Nanobody design against a Microvirus nonstructural protein

The target was a nonstructural protein from Microvirus, possibly a single domain of it.

Target sequence: MKCGVFSIYDSAAGVFTAPTIDVTDVSAKRSFSQAVNNAGSVMGFKPSDFSLYRVGFFDVENGSIEPCVPPVQIVSADRCMKVVIDDEV

Starting nanobody, numbered sequentially like the target: QVQLQESGGGLVQAGGSLRLSCAASGSTLGLQPVTWYRQAPGKQREWVATMRNESYLDYASSVEGRFTLSRDNAKNTVYLQMNSLKPEDTAVYYCNLLVFFPFYWGQGTQVTVSS

In silico complex, binder last:
């Protein structure tokens, strides 16, 4: 079975975070959306700079790693933001 | 797993300075983005500053120009230099990594600025 290898790309800083493994893109997207909306997350203040990418696959049966070349963009943090209803919208 | 320890807090007069430390154990901070947060009693946790990489530093508008991030890779530590402190900077300060899964908050380090 191959799991996805996911990382957050910061396009302004030009870096990927340390990757994590998830079973599906949908599950990784849900976890990413929760992180974006966590109180005080920098991704909530700068959402256009951060995106979730699948950078490869990891086979849990034999330990093989297959890169995605190029990495596959799953979602941008700005697409994961909760609606702000404060004083202007 | 990476463990982060905040230190360097204390009591200081308004206009004074403190340097907070965010030290990692169990792994290197390396290229990981590091964020400082603070929480005053009865308030929500707020963003203070993020080292997105060594050359890309972001600050909340309330602290820009007064607070400075730096890193010492040999000590595996990120610093928050806080100058021109105001009573409204009084809070518990926390550091954490930029990750998309839940991680633990430490006890933080108390900063108290007297008028």
């Amino acid at each position: 079975m191959k799991c996805g290898v996911f990382s957050i790309y910061d396009s302004a800083a030009g870096v990927f975070t340390a990757p994590t493994i998830d079973v599906t893109d949908v599950s990784a997207k849900r976890s990413f959306s929760q992180a974006v909306n966590n109180a005080g997350s920098v991704m909530g203040f700068k959402p256009s700079d951060f995106s979730l990418y699948r950078v490869g696959f990891f086979d849990v049966e034999n330990g093989s790693i297959e890169p995605c070349v190029p990495p596959v963009q799953i979602v941008s943090a700005d697409r994961c933001m909760k609606v702000v209803i404060d004083d202007e919208v | 797993q990476v463990q982060l320890q905040e230190s360097g807090g204390g009591l200081v007069q308004a206009g004074g300075s403190l340097r907070l430390s965010c030290a990692a154990s169990g792994s290197t901070l390396g290229l990981q983005p590091v964020t400082w947060y603070r929480q005053a009693p009865g308030k929500q946790r707020e963003w203070v500053a993020t080292m997105r990489n060594e050359s890309y530093l972001d600050y909340a508008s309330s602290v820009e120009g007064r607070f400075t991030l730096s890193r010492d890779n040999a000590k595996n530590t990120v610093y928050l230099q806080m100058n021109s402190l105001k009573p409204e900077d009084t809070a518990v300060y926390y550091c954490n990594l930029l990750v998309f899964f839940p991680f633990y908050w430490g006890q933080g380090t108390q900063v108290t600025v007297s008028s």

All structures and binding outcomes here were computed, not measured.

The first candidate was D58L+F100R. Binder D58 in CDR2 grazed target K46, while F100 in CDR3 filled a largely hydrophobic pocket formed by target F6, I8, T20, S31, F32 and L52. The predicted interaction lost strength against the starting design, which remained the current lead. No reliable pose emerged. Burying a charged arginine there was a plausible cost, although D58L could have contributed.

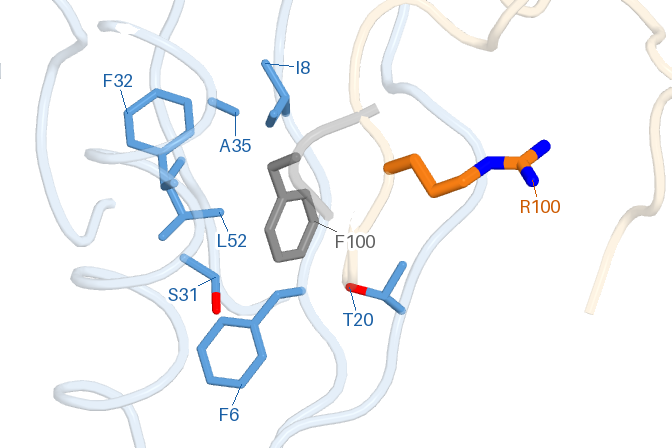
F100R beside target F6, I8, F32 and L52, with the old side chain gray, the new one orange and target residues blue. Dashes in these pictures mark polar contacts in a single prediction; the text goes by what most predictions agree on, which may be fewer bonds.

Next came R52G+Y56F in CDR2. Binder R52 formed salt bridges with target D10 and D49, and Y56 lay against target A12 and A13. The variant was predicted to bind less strongly than the current lead. It could not be placed confidently, probably because glycine offered nothing to the acidic residues, though Y56 also lost its hydroxyl.

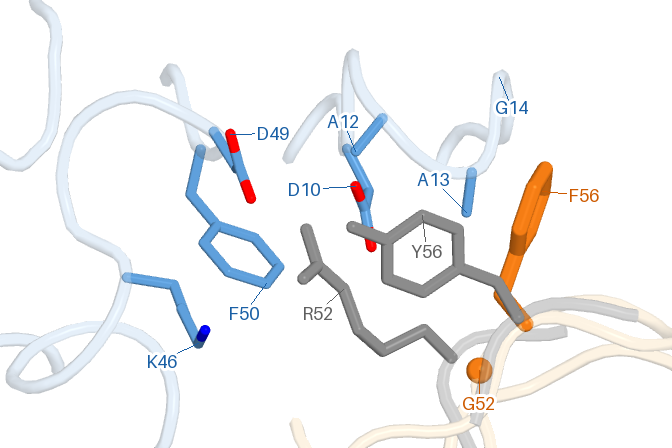
R52G+Y56F laid onto the earlier pose, near target D10, A12, A13 and D49.

L31M replaced a CDR1 leucine that had no consistent contact with the target. With this replacement, the binder was expected to bind about as strongly, and the lead was unchanged. Methionine made no lasting contact either, which probably explained the indifference.

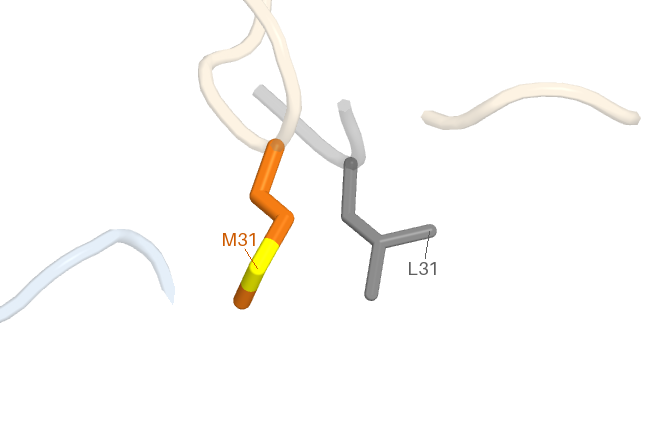
L31M, with no target residue close enough to draw.

In P33L+F100G, the CDR1 proline had rested on target T17, and F100 had occupied the hydrophobic pocket. This candidate bound better in the prediction and became the current lead. Binder L33 reached target F50, while G100 only brushed target I8 and T20. Binder F101 gained contacts with target A28 and F32, and framework Y37 hydrogen-bonded to the backbone of target G40, although some packing elsewhere was lost. Glycine may have let the neighboring phenylalanine take over the pocket, but neither replacement was tested alone.

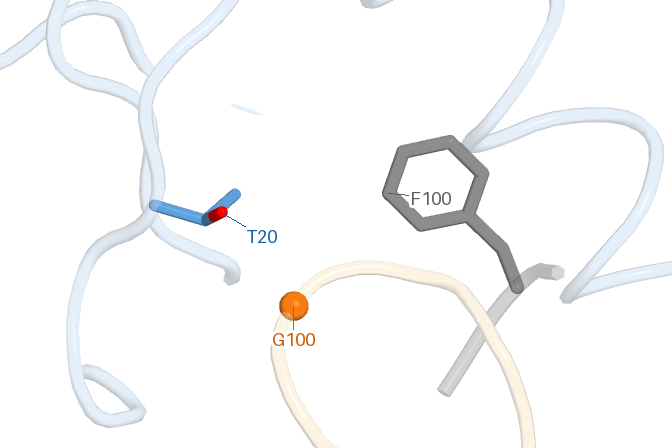
F100G near target T20, with the old binder laid onto the new pose.

L33I altered the binder leucine that lay against target F50. The predicted change in binding was a decrease. No dependable pose was found. Isoleucine is as hydrophobic as leucine but branches nearer the backbone, so this position apparently depended on shape.

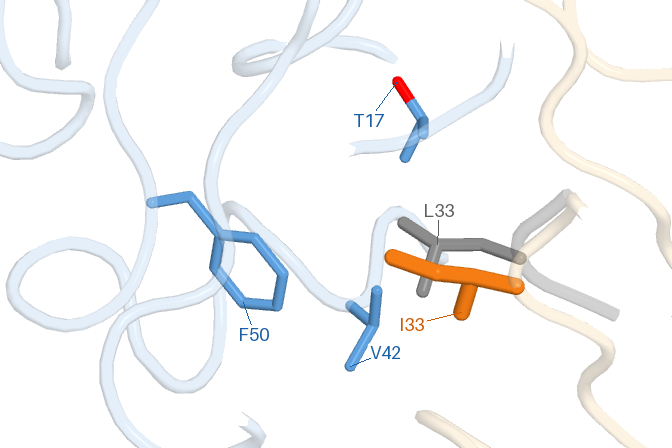
L33I near target T17, V42 and F50.

F103I replaced a CDR3 phenylalanine touching target A35, N38 and S41. The modelled interaction gained strength, and this candidate became the lead. Isoleucine contacted target N38, G40 and S41. Binder N96 gained a hydrogen bond to the backbone of target G40, binder W105 met the same glycine, and binder Y37 reached target F45. The smaller side chain probably let this target loop settle closer.

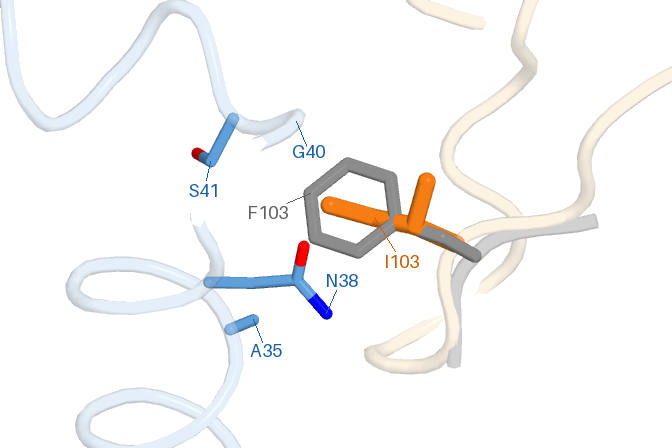
F103I beside target A35, N38, G40 and S41.

L33Y+L98H changed the binder leucine on target F50 and a CDR3 leucine that lightly touched target I8, A35 and M43. Binding was predicted to be far weaker than for the current lead. Y33 hydrogen-bonded to target D10 and contacted T17, V42 and F50, while H98 lay on target S41. Binder L31 lost a backbone hydrogen bond it had by then formed with target A18. Tyrosine may have displaced CDR1, or polar histidine may have suited its nonpolar surroundings poorly.

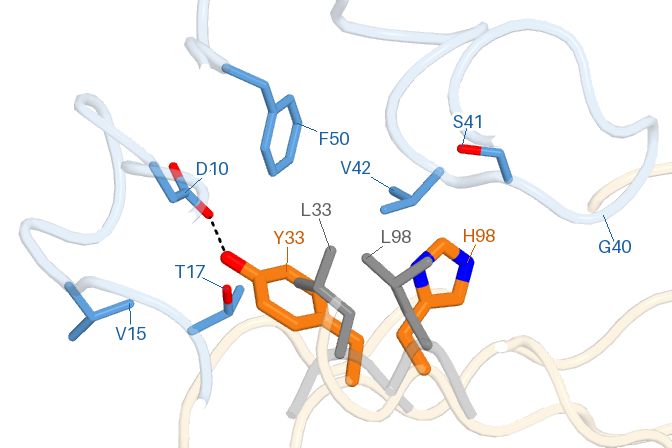
L33Y+L98H near target D10, T17, S41, V42 and F50.

The next candidate was L31M+Q32N+N53S. Binder L31 lay on target A18, backbone bonded to backbone, and Q32 grazed target T17 and A18. In CDR2, N53 touched target V15 and hydrogen-bonded to the backbone of A13. So edited, the binder was expected to bind more strongly, and all three replacements were carried forward. M31 and N32 preserved the old contacts, while S53 kept target V15 but lost the hydrogen bond. The contacts did not explain the gain.

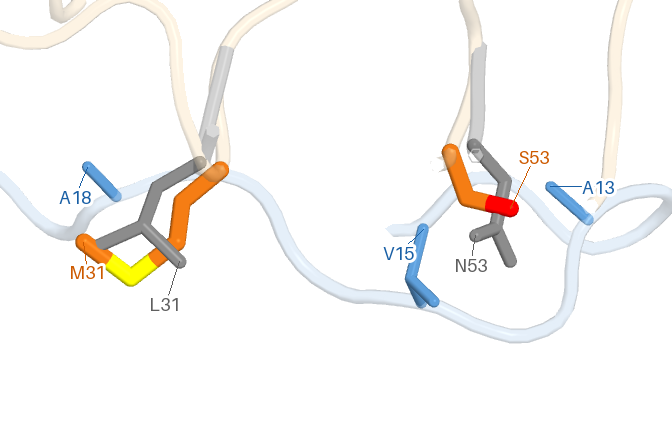
L31M and N53S near target A13, V15 and A18.

L33V+F101Y changed the binder leucine on target F50 and the phenylalanine now seated against target T20, S31, F32 and L52. This variant bound far worse in the prediction. V33 lost target F50 and only skimmed T17 and V42, while Y101 stayed in the pocket, exchanging target T20 for A28. Valine was probably too short, and the tyrosine hydroxyl may have been costly to bury.

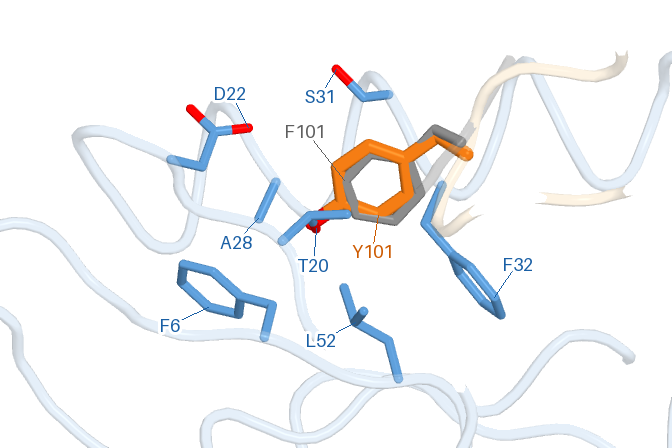
F101Y among target T20, A28, S31, F32 and L52.

In N32Y+S53V, the binder asparagine had brushed target T17 and A18, and the serine had touched target V15. The computed change in binding was a decrease. Y32 rested on target A18, and V53 on target A13 and V15. The added packing brought no benefit, and the contacts offered no clear reason for the loss.

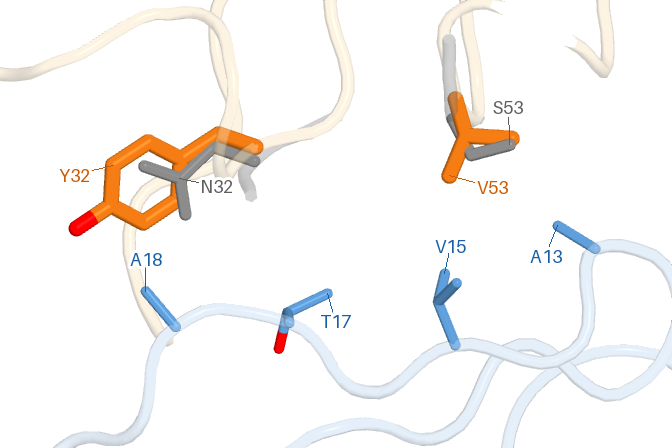
N32Y+S53V beside target A13, V15, T17 and A18.

M31S+R52S replaced the binder methionine on target A18 and the arginine paired with target D10 and D49. The predicted interaction lost a great deal of strength against the lead. No trustworthy pose remained. Serine, like glycine earlier, could not supply the salt bridges, which made R52S the likelier cause, though M31S also removed a nonpolar side chain.

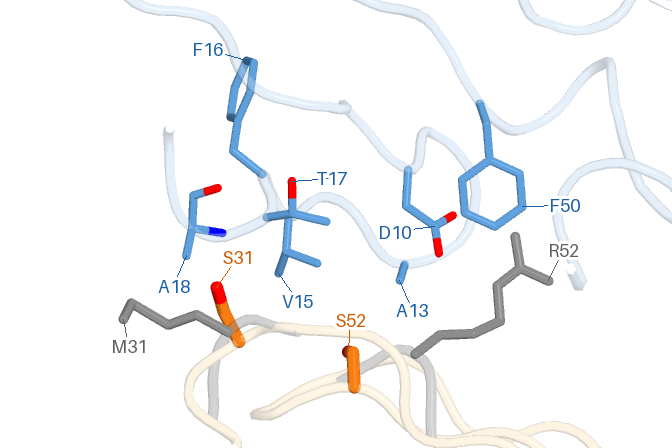
M31S+R52S laid onto the earlier pose, near target D10, A18 and F50.

T35F+R52L+F101N changed a CDR1 threonine that skimmed target V42, the salt-bridging arginine, and the phenylalanine in the pocket. The variant was predicted to bind much less strongly. Its placement was again uncertain. Losing the charge at binder position 52 and putting a polar amide in the hydrophobic pocket were both plausible causes, and the effect of T35F could not be separated.

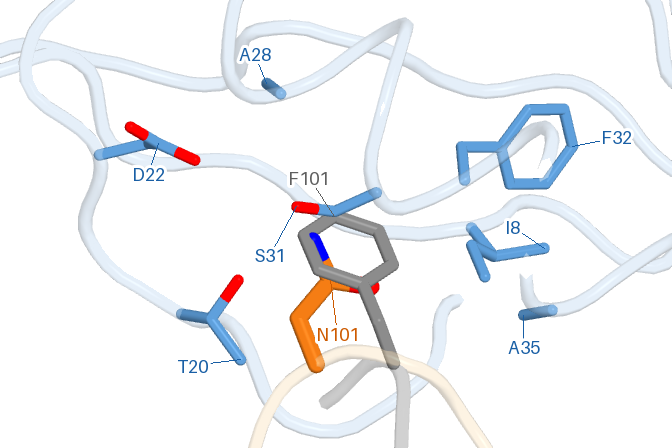
F101N among target I8, T20, A28, S31 and F32.

In S53T+D58I+I103W, binder S53 had touched target V15, D58 had formed a salt bridge with target K46, and I103 had contacted target N38 and S41. With these replacements, weaker binding was expected. T53 kept its contact, and I58 gave up the salt bridge to graze target V42 and F45. W103 added a hydrogen bond to the backbone of target A35, but binder N96 lost its bond to target G40. The bulky ring may have held that loop away.

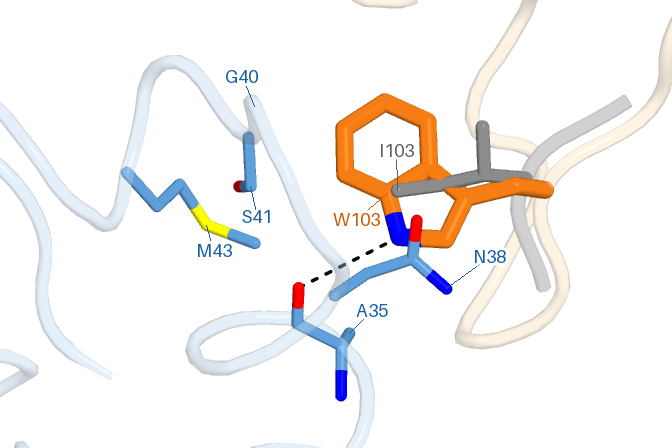
I103W beside target A35, N38, G40 and S41.

F101W+I103F enlarged both the binder's pocket residue and its isoleucine beside target N38 and S41. This candidate bound far worse in the model. W101 added contacts with target F6 and A28 and a hydrogen bond to D22, while F103 regained target A35. Once more, an aromatic residue at 103 coincided with loss of the bond from binder N96 to target G40. Tryptophan may also have overfilled the pocket.

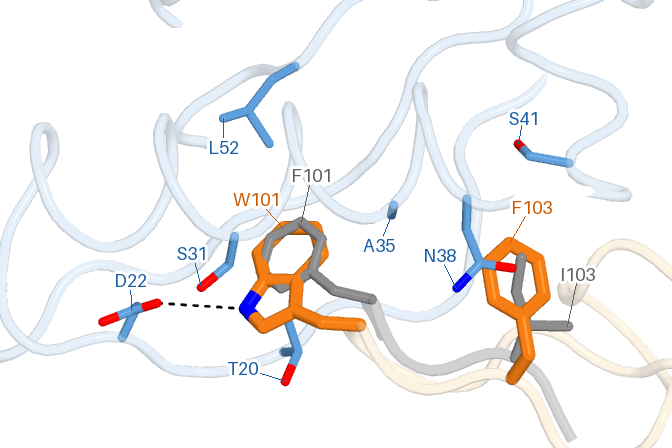
F101W+I103F near target T20, D22, A35, N38, S41 and L52.

L98F replaced the binder leucine resting on target M43. The predicted change in binding was a decline. Phenylalanine kept that contact and reached target I8 and A35, and binder I103 touched target G40. The contacts did not account for the loss, though the rigid ring may have fitted less comfortably than leucine.

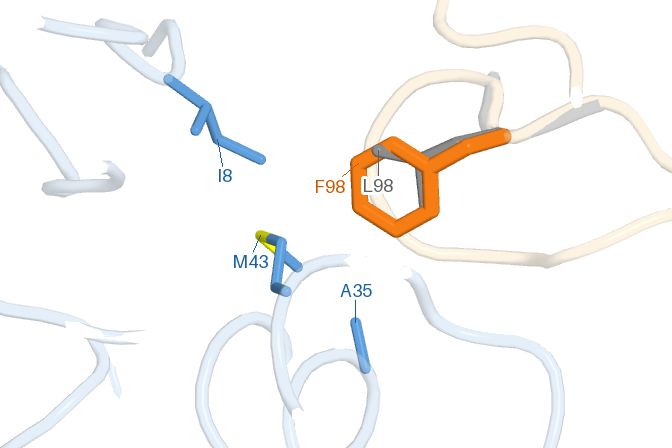
L98F beside target I8, A35 and M43.

N32D+L98G altered the binder asparagine near target T17 and A18 and the same leucine on target M43. The computed interaction lost strength against the lead. Neither new residue held a consistent contact. Binder V99 moved onto target M43 and made a backbone hydrogen bond to target S41, but binder M31 lost its hold on target A18. The rearrangement apparently did not repay these losses.

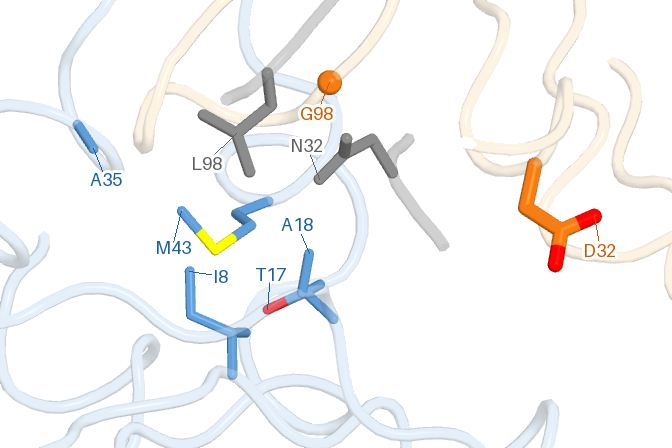
N32D+L98G near target I8, T17, A18, A35 and M43.

D58V+P102R replaced the binder aspartate paired with target K46 and a CDR3 proline with no stable target contact. The variant was predicted to bind more strongly and became the lead. Neither new residue touched the target consistently. Binder T35 settled on target V42, and binder R52 no longer sat close to the like-charged target K46, although binder Y37 lost target F45. Reduced repulsion or a freer CDR3 may have helped. Since D58L and D58I had appeared in losing candidates, removing the aspartate could not be credited alone.

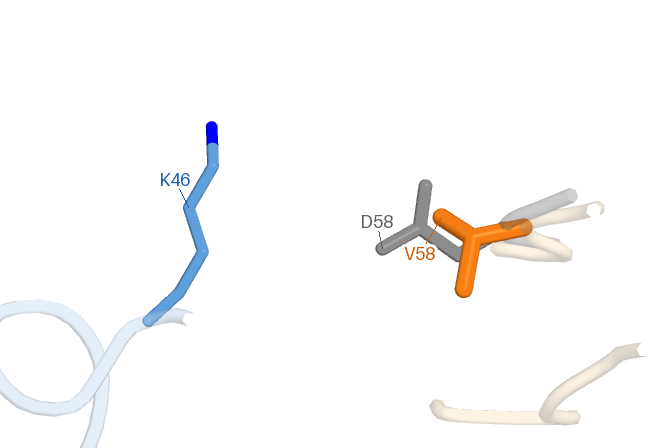
D58V near target K46.

This lead was the best design overall, with a confidently modelled interface and far better predicted binding than the start. It carried L31M+Q32N+P33L+N53S+D58V+F100G+P102R+F103I.

Final sequence: QVQLQESGGGLVQAGGSLRLSCAASGSTLGMNLVTWYRQAPGKQREWVATMRSESYLVYASSVEGRFTLSRDNAKNTVYLQMNSLKPEDTAVYYCNLLVGFRIYWGQGTQVTVSS

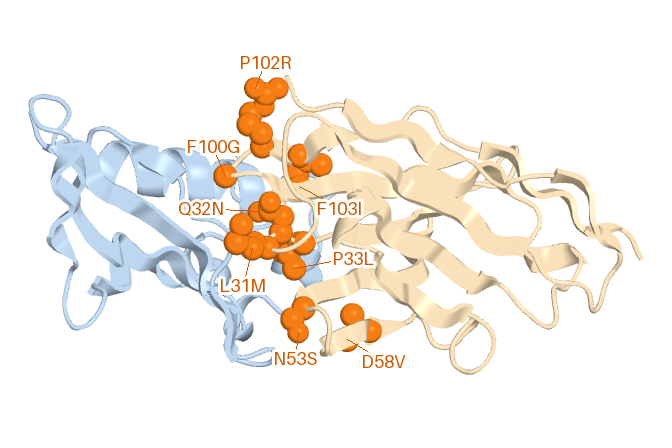
The final complex, with the target pale blue, the binder pale orange and the side chains that differ from the start as orange spheres.

Taken together, the predictions favored a phenylalanine in the target pocket around I8, T20, F32 and L52, supplied by binder F101 next to glycine at 100. They favored arginine at binder position 52 against target D10 and D49, and leucines at binder positions 33 and 98 against target F50 and M43. At binder position 103, isoleucine was preferred, apparently leaving room for binder Y37 and N96 to hydrogen-bond to the backbone of target G40. The backbone bond from binder M31 to target A18 also appeared worth preserving.

The predictions disfavored candidates that removed R52, put polar or larger residues at 101, replaced either leucine, or placed an aromatic ring at 103, although many of these changes were tested only in combination. Extra contacts often accompanied weaker predicted binding, so the fit of a side chain seemed to matter more than how much of the target it touched.